The target was a nucleoside triphosphate pyrophosphatase from Actinomycetaceae, or possibly one domain of it. The site comprised one face of a helix, the loop following it, and a second loop from farther along the chain. The binder was a nanobody, numbered here sequentially rather than by an antibody scheme.

Target sequence: MSESPALSRGNHGEASTVLVLASASPARAKTLRAAGIEPLIRVSNADEDAVLAQFENSGSANQAAQKVMALAKVKAGSVAQALSATEIFEFARQQGMPAPSSIIVVGCDSMLEVNGALVGKPHSPEVAARRIRELSRNDVVLHTGHAITLLRIDYDSAVSLGSSNGSPNGLTVLETRYDSCATTVHFGELDEDEIHAYVATGEPLEVAGAFTIDSLGGPFIEGVTGDPHSVVGISLPLLRRIIKDLGVFWPSLWNK

Starting nanobody: QVQLQESGGGLVQAGGSLRLSCAASGSISIYSQSGWYRQAPGKQREFVAISKGGKALYAGSVKGRFTISRDNAKNTVYLQMNSLEPEDTAVYYCNVFVNKRGYWGQGTQVTVSA

Backbone model:
């Protein structure tokens, strides 16, 4: 007599994955949490200006997808090299979770295309106001690069006293994949009093493109074409596709 | 409900050895992960060792000195601690998981005198 193989399926429900977000963006972290994922936040020290200097006319929207992918890749790579198995275990412990089956580092970078130029965060109220005037009654494109680096924990045999001789951090990088997405944002008109009131809140100073769709900036956006998740700087459908292609079960990311 | 009871702690001189035991209320063959953590006074609880899938990982500070093991017949997880140092002084906690559900013991004190 033989045991039925069909009864051995279902191991995906036991898998757990730690997502490390290589981004300081509160909006990206909030989006992941709303999707049931508690990220480990690790900010990259990558030199973004040096990466962009490799492109002709770094402020131009030409090659926007390549620029945001290059930034995302460098952020994910920098964080992946700095991670340790110990901090992954401590993070999992804080979340009440076992050691993960997989670790993914997500690098993201977004740039807003306005009238052929790529713009970043405004760093003053004057720049923010000027930027919002450019958005008013305009269609603009948010480009977001995604890079996913897959790692595993380097375990020793439980029976022997030998040390792991793999990576010094106890982690091995397996693979990196990357892609980008673009979402068109359709702005309504803002008058000068609205612009000044919005800038006075300080909110536009903290985000690329000087607006937020999911907070005070939302009423000024009349619609989107493309992935609505990517408007806040991370595309959940794209992330899911890349992670699935890496062989990671998406629900293993849920903190539950 | 899993209940865990640690034992084997105590006072030991530097350079000595202790073996901690963690007795489980049921079969440990169902545990997907077993481990040991420790907490020194005034510090956060920190990772010491875990065992998963017949493999182990150790904190750098204990690698080569500590060994995690298990005895399924006795439903017990062990931590063999050799070459103990005063910095190993802490309360040691056993931790196990059944899938994604984790359980903790109450802890056992280890004190290493200079």
């Amino acid at each position: 007599m033989s045991e039925s193989p069909a009864l051995s399926r279902g191991n995906h429900g036991e898998a757990s994955t730690v997502l490390v977000l290589a981004s300081a963006s509160p909006a990206r972290a909030k989006t992941l949490r709303a999707a049931g994922i508690e990220p480990l936040i690790r900010v990259s020290n990558a030199d973004e200006d040096a990466v962009l200097a490799q492109f002709e006319n770094s402020g131009s929207a030409n090659q926007a997808a390549q620029k945001v992918m290059a930034l995302a890749k460098v952020k994910a790579g920098s964080v992946a090299q700095a991670l340790s198995a110990t901090e992954i275990f401590e993070f999992a412990r804080q979340q009440g979770m076992p050691a993960p089956s997989s670790i993914i580092v997500v690098g993201c970078d977004s740039m807003l295309e306005v009238n052929g130029a790529l713009v970043g965060k405004p760093h003053s109220p004057e720049v923010a106001a000027r930027r919002i005037r450019e958005l008013s009654r305009n269609d603009v494109v948010l480009h977001t690069g995604h890079a996913i680096t897959l790692l595993r924990i380097d375990y020793d045999s439980a029976v022997s006293l030998g040390s792991s001789n793999g990576s010094p951090n106890g982690l091995t990088v397996l693979e990196t994949r990357y892609d980008s997405c673009a979402t068109t944002v359709h702005f309504g008109e803002l008058d000068e009093d609205e612009i000044h009131a919005y800038v006075a809140t300080g909110e536009p100073l903290e985000v690329a493109g000087a607006f937020t769709i999911d907070s005070l900036g939302g009423p000024f956006i009349e619609g989107v074409t493309g992935d609505p998740h990517s408007v806040v700087g991370i595309s959940l459908p794209l992330l899911r596709r890349i992670i699935k292609d890496l062989g990671v079960f998406w629900p293993s990311l849920w903190n539950k | 409900q899993v209940q865990l009871q640690e034992s084997g702690g105590g006072l030991v001189q530097a350079g000595g050895s202790l073996r901690l035991s963690c007795a489980a209320s049921g079969s440990i063959s169902i545990y997907s992960q077993s481990g040991w953590y420790r907490q020194a006074p005034g510090k956060q609880r920190e990772f010491v060792a875990i065992s998963k899938g017949g493999k182990a990982l150790y904190a750098g500070s204990v690698k080569g000195r500590f060994t995690i093991s298990r005895d399924n017949a006795k439903n017990t997880v062990y931590l063999q601690m050799n070459s103990l140092e005063p910095e190993d002084t802490a309360v040691y906690y056993c931790n196990v998981f059944v899938n994604k559900r984790g359980y903790w013991g109450q802890g056992t004190q280890v004190t290493v005198s200079a």

All structures and outcomes below are model predictions, plausible but never tested by experiment.

At the outset, the nanobody's CDR2 lay against target Phe89, Tyr155 and Asp156, while CDR1 and CDR3 met the loop around target Pro98. Framework residues rested on target Phe89 and Arg93. Each trial made swaps in the best nanobody so far, called the parent, and was compared with it.

Trial 1 swapped Lys52 to Phe and Gly54 to Asp, and predicted affinity fell steeply. In the parent's CDR2, Lys52 had hydrogen-bonded to the backbone of target Ala99, which a phenyl ring cannot do, and Gly54 had grazed target Ser157. The variant had no reliable pose, so the cause remained uncertain.

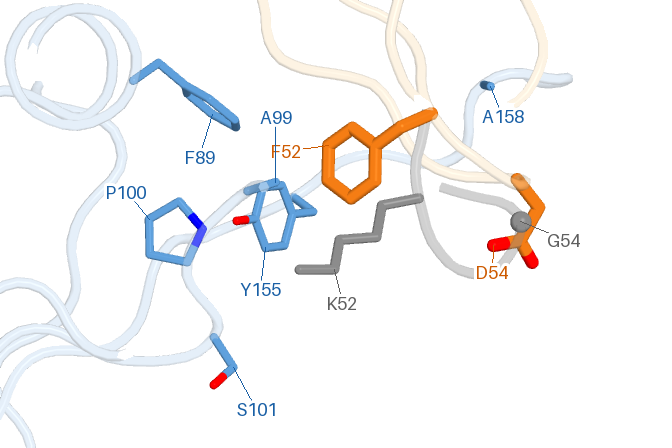
Lys52 to Phe and Gly54 to Asp near target Phe89, Ala99 and Tyr155, with old side chains gray, new ones orange and target residues blue. Only one of the repeated predictions is pictured each time, with dashes for its possible hydrogen bonds; only those that persist from model to model count as bonds in the text.

Trial 2, Lys52 to Gly with Phe97 to Gly, was expected to give a much weaker binder. It removed both the side chain bonded to target Ala99 and the CDR3 ring covering target Gly96, Met97 and Pro98. Either loss might explain why the nanobody could not be placed with confidence.

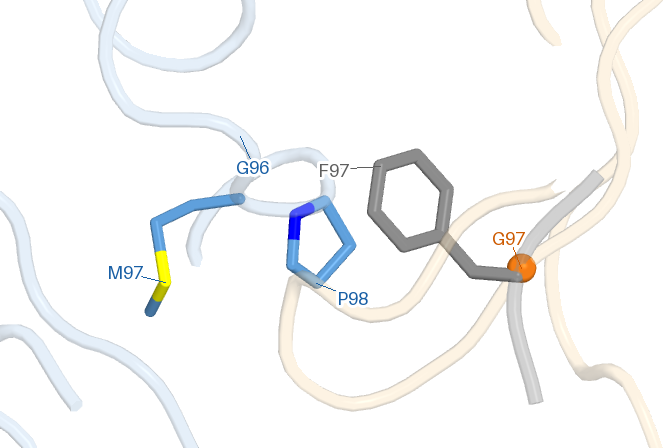
Phe97 to Gly, overlaid on the parent's pose, beside target Gly96, Met97 and Pro98.

In trial 3, Gln33 to Phe and Ala56 to Ser sharply lowered predicted affinity. Gln33 in CDR1 had lain against target Pro98 and hydrogen-bonded to the backbone of target Ala99, while binder Ala56 had paired backbone to backbone with target Asp156. No dependable pose emerged, but Phe lacks the polar group of Gln, which may have contributed.

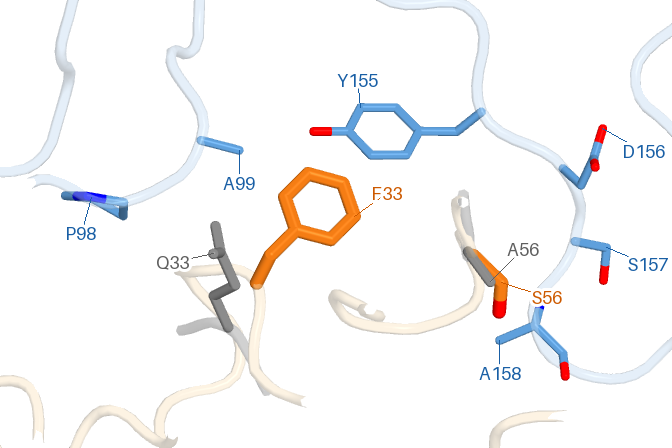
Gln33 to Phe and Ala56 to Ser, overlaid on the parent's pose, with target Pro98, Ala99 and Asp156.

Trial 4 combined Ala56 to Thr with Lys100 to Gly, and predicted affinity fell. The nanobody shifted, and its Thr56 merely brushed target Tyr155, without the backbone bond to target Asp156. In CDR3, the bond from Lys100 to the backbone of target Ala15 also vanished. Either swap could have caused the movement.

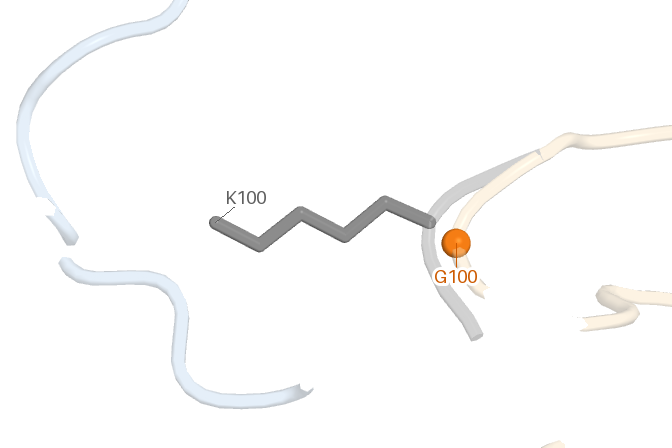
Lys100 to Gly, with the parent overlaid on the new pose and no target residue near enough to draw.

Trial 5 swapped Gln33 to Glu, Ile50 to Val and Lys52 to Met, giving a far weaker predicted binder. Both side chains bonded to target Ala99 were altered, and the one touching target Phe89 was shortened. Without a trustworthy pose, the new contacts were unknown.

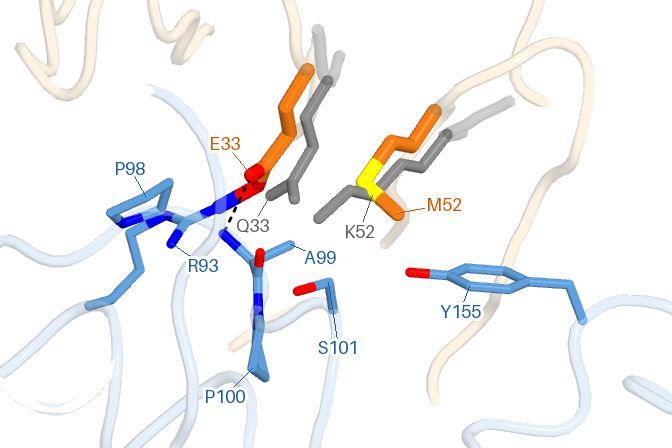
Gln33 to Glu and Lys52 to Met near target Arg93, Pro98 and Ala99.

With Leu57 to Tyr, Phe97 to Trp and Lys100 to Pro in trial 6, predicted affinity declined. Binder Leu57 had touched target Phe89 and Tyr155, Phe97 had covered the target's Pro98 loop, and Lys100 had reached target Ala15. Larger rings or a stiffer CDR3 may have fitted poorly, but the pose was too uncertain to tell.

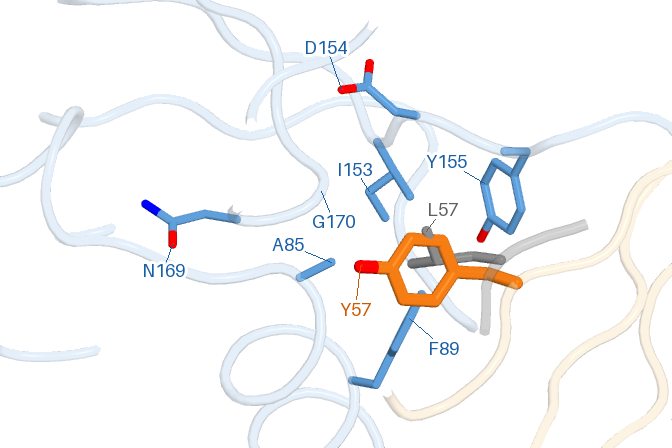
Leu57 to Tyr among target Ala85, Phe89 and Tyr155.

Trial 7 swapped Lys55 to Arg, Leu57 to Phe and Phe97 to Tyr, and predicted affinity rose. Binder Phe57 kept the contacts with target Phe89 and Tyr155 and also reached target Ala85, Ile153, Asp154 and Gly170, apparently filling a largely nonpolar hollow better than Leu. Arg55 stayed against target Tyr155, and Tyr97 added a hydrogen bond to the backbone of target Met97. All three swaps passed into the new parent, their separate contributions unresolved.

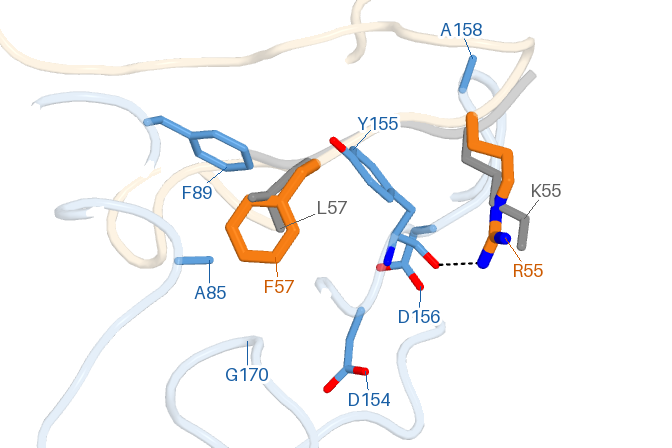
Leu57 to Phe and Lys55 to Arg with target Ala85, Phe89, Tyr155 and Asp156.

Trial 8, with Ile50 to Pro, Arg55 to Asn and Tyr58 to Phe, was expected to weaken binding. Pro50 still met target Phe89, Asn55 touched target Tyr155 and Asp156, and binder position 58 remained peripheral. However, the pose moved, and despite some new contacts, binder Lys52 lost its bond to target Ala99 and binder Trp104 left target Arg93. Proline may have distorted the strand leading into CDR2.

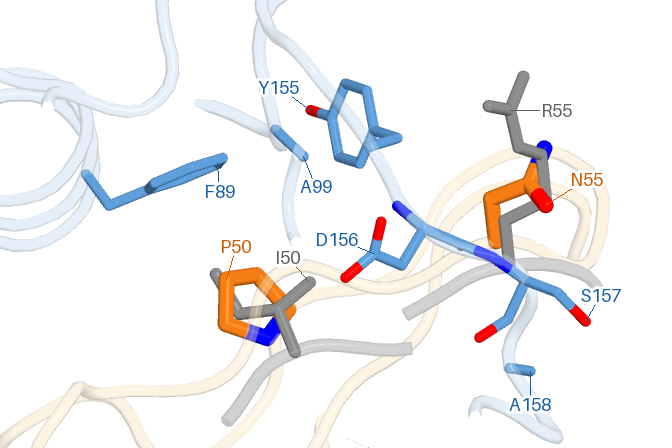
Arg55 to Asn and Ile50 to Pro near target Phe89, Tyr155 and Asp156.

In trial 9, Gly54 to Met and Arg55 to Ile brought a large drop in predicted affinity. Gly54 had made no lasting contact, whereas Arg55 had leaned on target Tyr155. The variant could not be positioned reliably; perhaps the CDR2 turn needed glycine's flexibility or disfavored a branched neighbor.

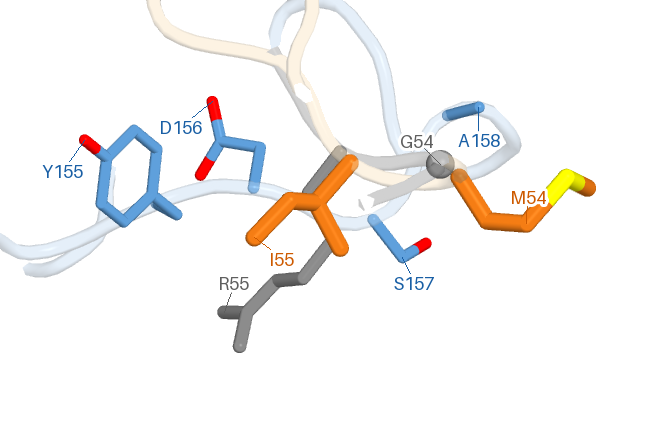
Arg55 to Ile and Gly54 to Met beside target Tyr155, Asp156 and Ser157.

Trial 10 paired Tyr31 to Gly with Gln33 to Glu, and the result was expected to be a stronger binder. Binder position 31 had no stable contact before or after, and Glu33 met target Pro98 and Ala99 as Gln had, so local contacts did not explain the gain. In the framework, Tyr37 gained a hydrogen bond to the backbone of target Phe89, and both Tyr37 and Phe47 reached target Glu90. Meanwhile, binder Tyr97 lost its bond to target Met97. Both swaps were carried forward.

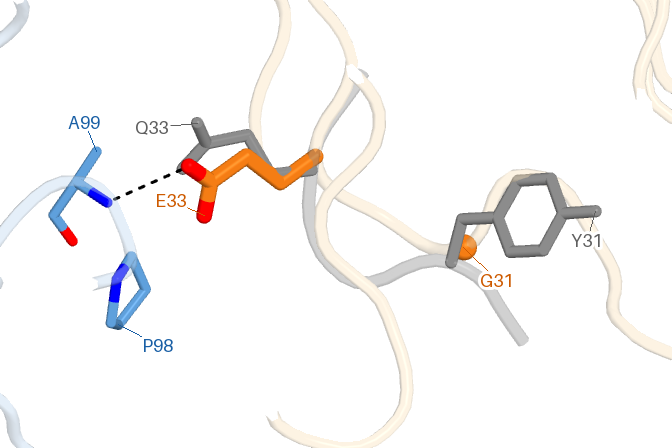
Gln33 to Glu and Tyr31 to Gly with target Pro98 and Ala99.

Trial 11 swapped Gly54 to Leu, Arg55 to Tyr and Tyr97 to His, and predicted affinity plunged. In this parent, Arg55 formed a salt bridge with target Asp156, Gly54 skimmed the same residue, and Tyr97 covered target Met97 and Pro98. Neutral Tyr could not preserve the charge pair, a possible cause, although no credible pose was obtained.

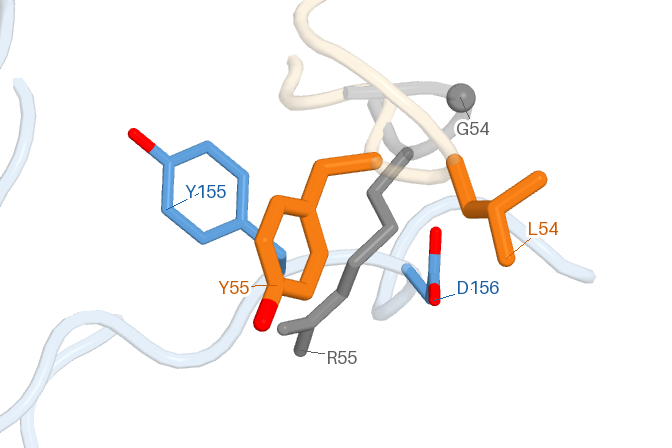
Arg55 to Tyr and Gly54 to Leu, overlaid on the parent's pose, beside target Tyr155 and Asp156.

Ile50 to Phe and Arg55 to Ala, in trial 12, produced a much weaker predicted binder. Phe50 reached target Ala99 as well as Phe89, while Ala55 retained target Tyr155 but lost the salt bridge. The nanobody moved, breaking the bonds from its Tyr37 and Ala56 to the target backbone. Added bulk, lost charge or both may have displaced it.

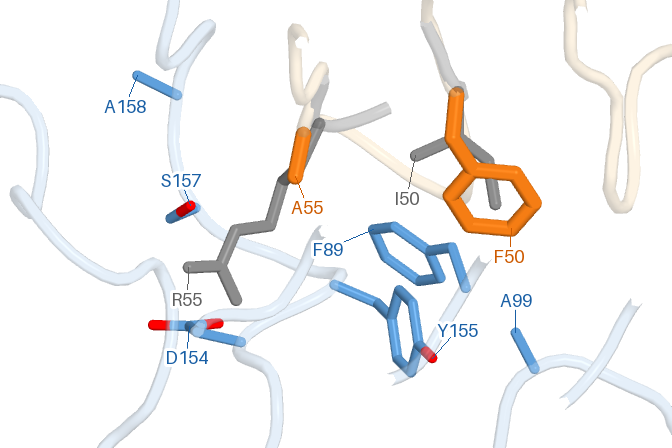
Arg55 to Ala and Ile50 to Phe, with the parent overlaid on the new pose, near target Phe89, Ala99 and Tyr155.

Trial 13 swapped Arg55 to Val and Phe57 to Tyr, and predicted affinity fell greatly. Val55 touched target Asp156 without pairing charges, and although binder Lys63 took up a salt bridge there, binder Ala56 lost one of its hydrogen bonds. Tyr57 stayed in the hollow but no longer met target Asp154, and its hydroxyl may have suited those surroundings poorly.

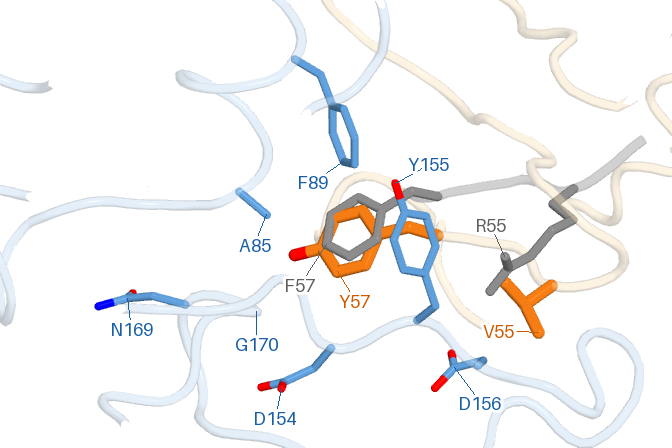
Phe57 to Tyr and Arg55 to Val with target Phe89, Asp154, Tyr155 and Asp156.

Trial 14, with Arg55 to Lys, Phe57 to Leu and Tyr97 to Phe, was expected to weaken binding severely. In this reversal of trial 7, Leu57 retained only target Phe89 and Tyr155, while Phe97 still covered the target's Pro98 loop. Lys55 made no salt bridge to target Asp156, suggesting that arginine's reach and shape mattered beyond its charge.

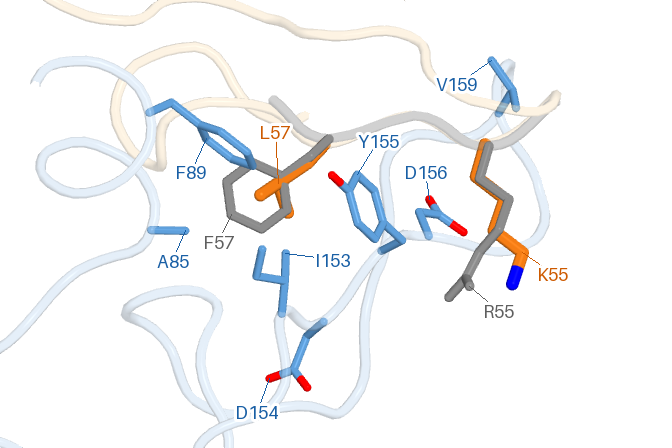
Phe57 to Leu and Arg55 to Lys near target Ala85, Phe89, Tyr155 and Asp156.

In trial 15, Ala56 to Thr, Tyr58 to Ile and Arg101 to Lys raised predicted affinity. Thr56 preserved its backbone's bonds to target Asp156 and added one through its hydroxyl, while binder Phe57 regained target Ile153. Binder positions 58 and 101 had no persistent contact before or after. Thr56 was thus a plausible contributor, but it was never tested alone and had made no such bonds in the different setting of trial 4. All three swaps were kept.

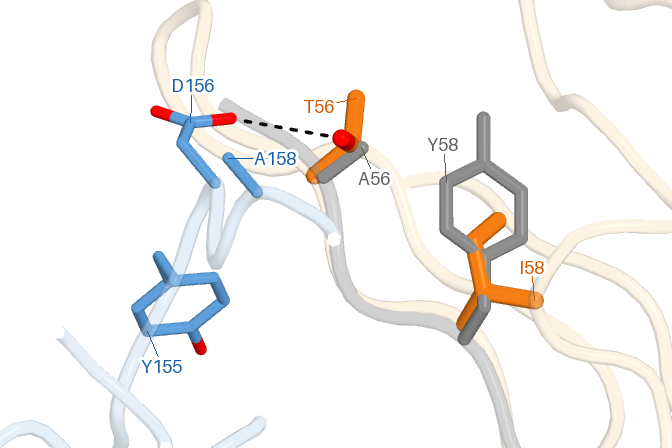
Ala56 to Thr and Tyr58 to Ile beside target Tyr155, Asp156 and Ala158.

The design from trial 15 was the best overall, expected to bind far more strongly than the starting nanobody. It had acquired Gly31, Glu33, Arg55, Thr56, Phe57, Ile58, Tyr97 and Lys101.

Final nanobody: QVQLQESGGGLVQAGGSLRLSCAASGSISIGSESGWYRQAPGKQREFVAISKGGRTFIAGSVKGRFTISRDNAKNTVYLQMNSLEPEDTAVYYCNVYVNKKGYWGQGTQVTVSA

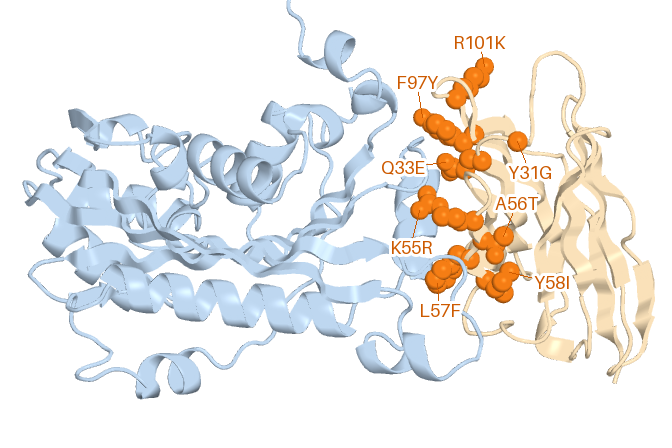
The whole final complex, with the target pale blue, the binder pale orange and side chains that differ from the start as orange spheres.

The predictions favored a CDR2 fitted closely to the target's helix and Tyr155 loop. That meant Phe at binder position 57 against target Phe89 and Tyr155, Arg at 55 beside target Asp156, and Thr at 56 bonding to that aspartate through backbone and side chain. The Arg55 salt bridge was absent from the final model, so its packing may have mattered too. The target's Pro98 loop was best served by an aromatic ring at binder position 97 and polar side chains at 33 and 52. In the final model, binder Glu33 also paired with target Arg93, which was flanked by binder Tyr37, Asn95 and Trp104.

The predictions disfavored combinations that replaced binder Ile50, Lys52, Gly54, Arg55 or Lys100, or put Tyr at 57. Since every trial bundled swaps, these preferences applied most securely in combination: nonpolar packing around target Phe89, bordered by hydrogen bonds to target Ala99 and Asp156.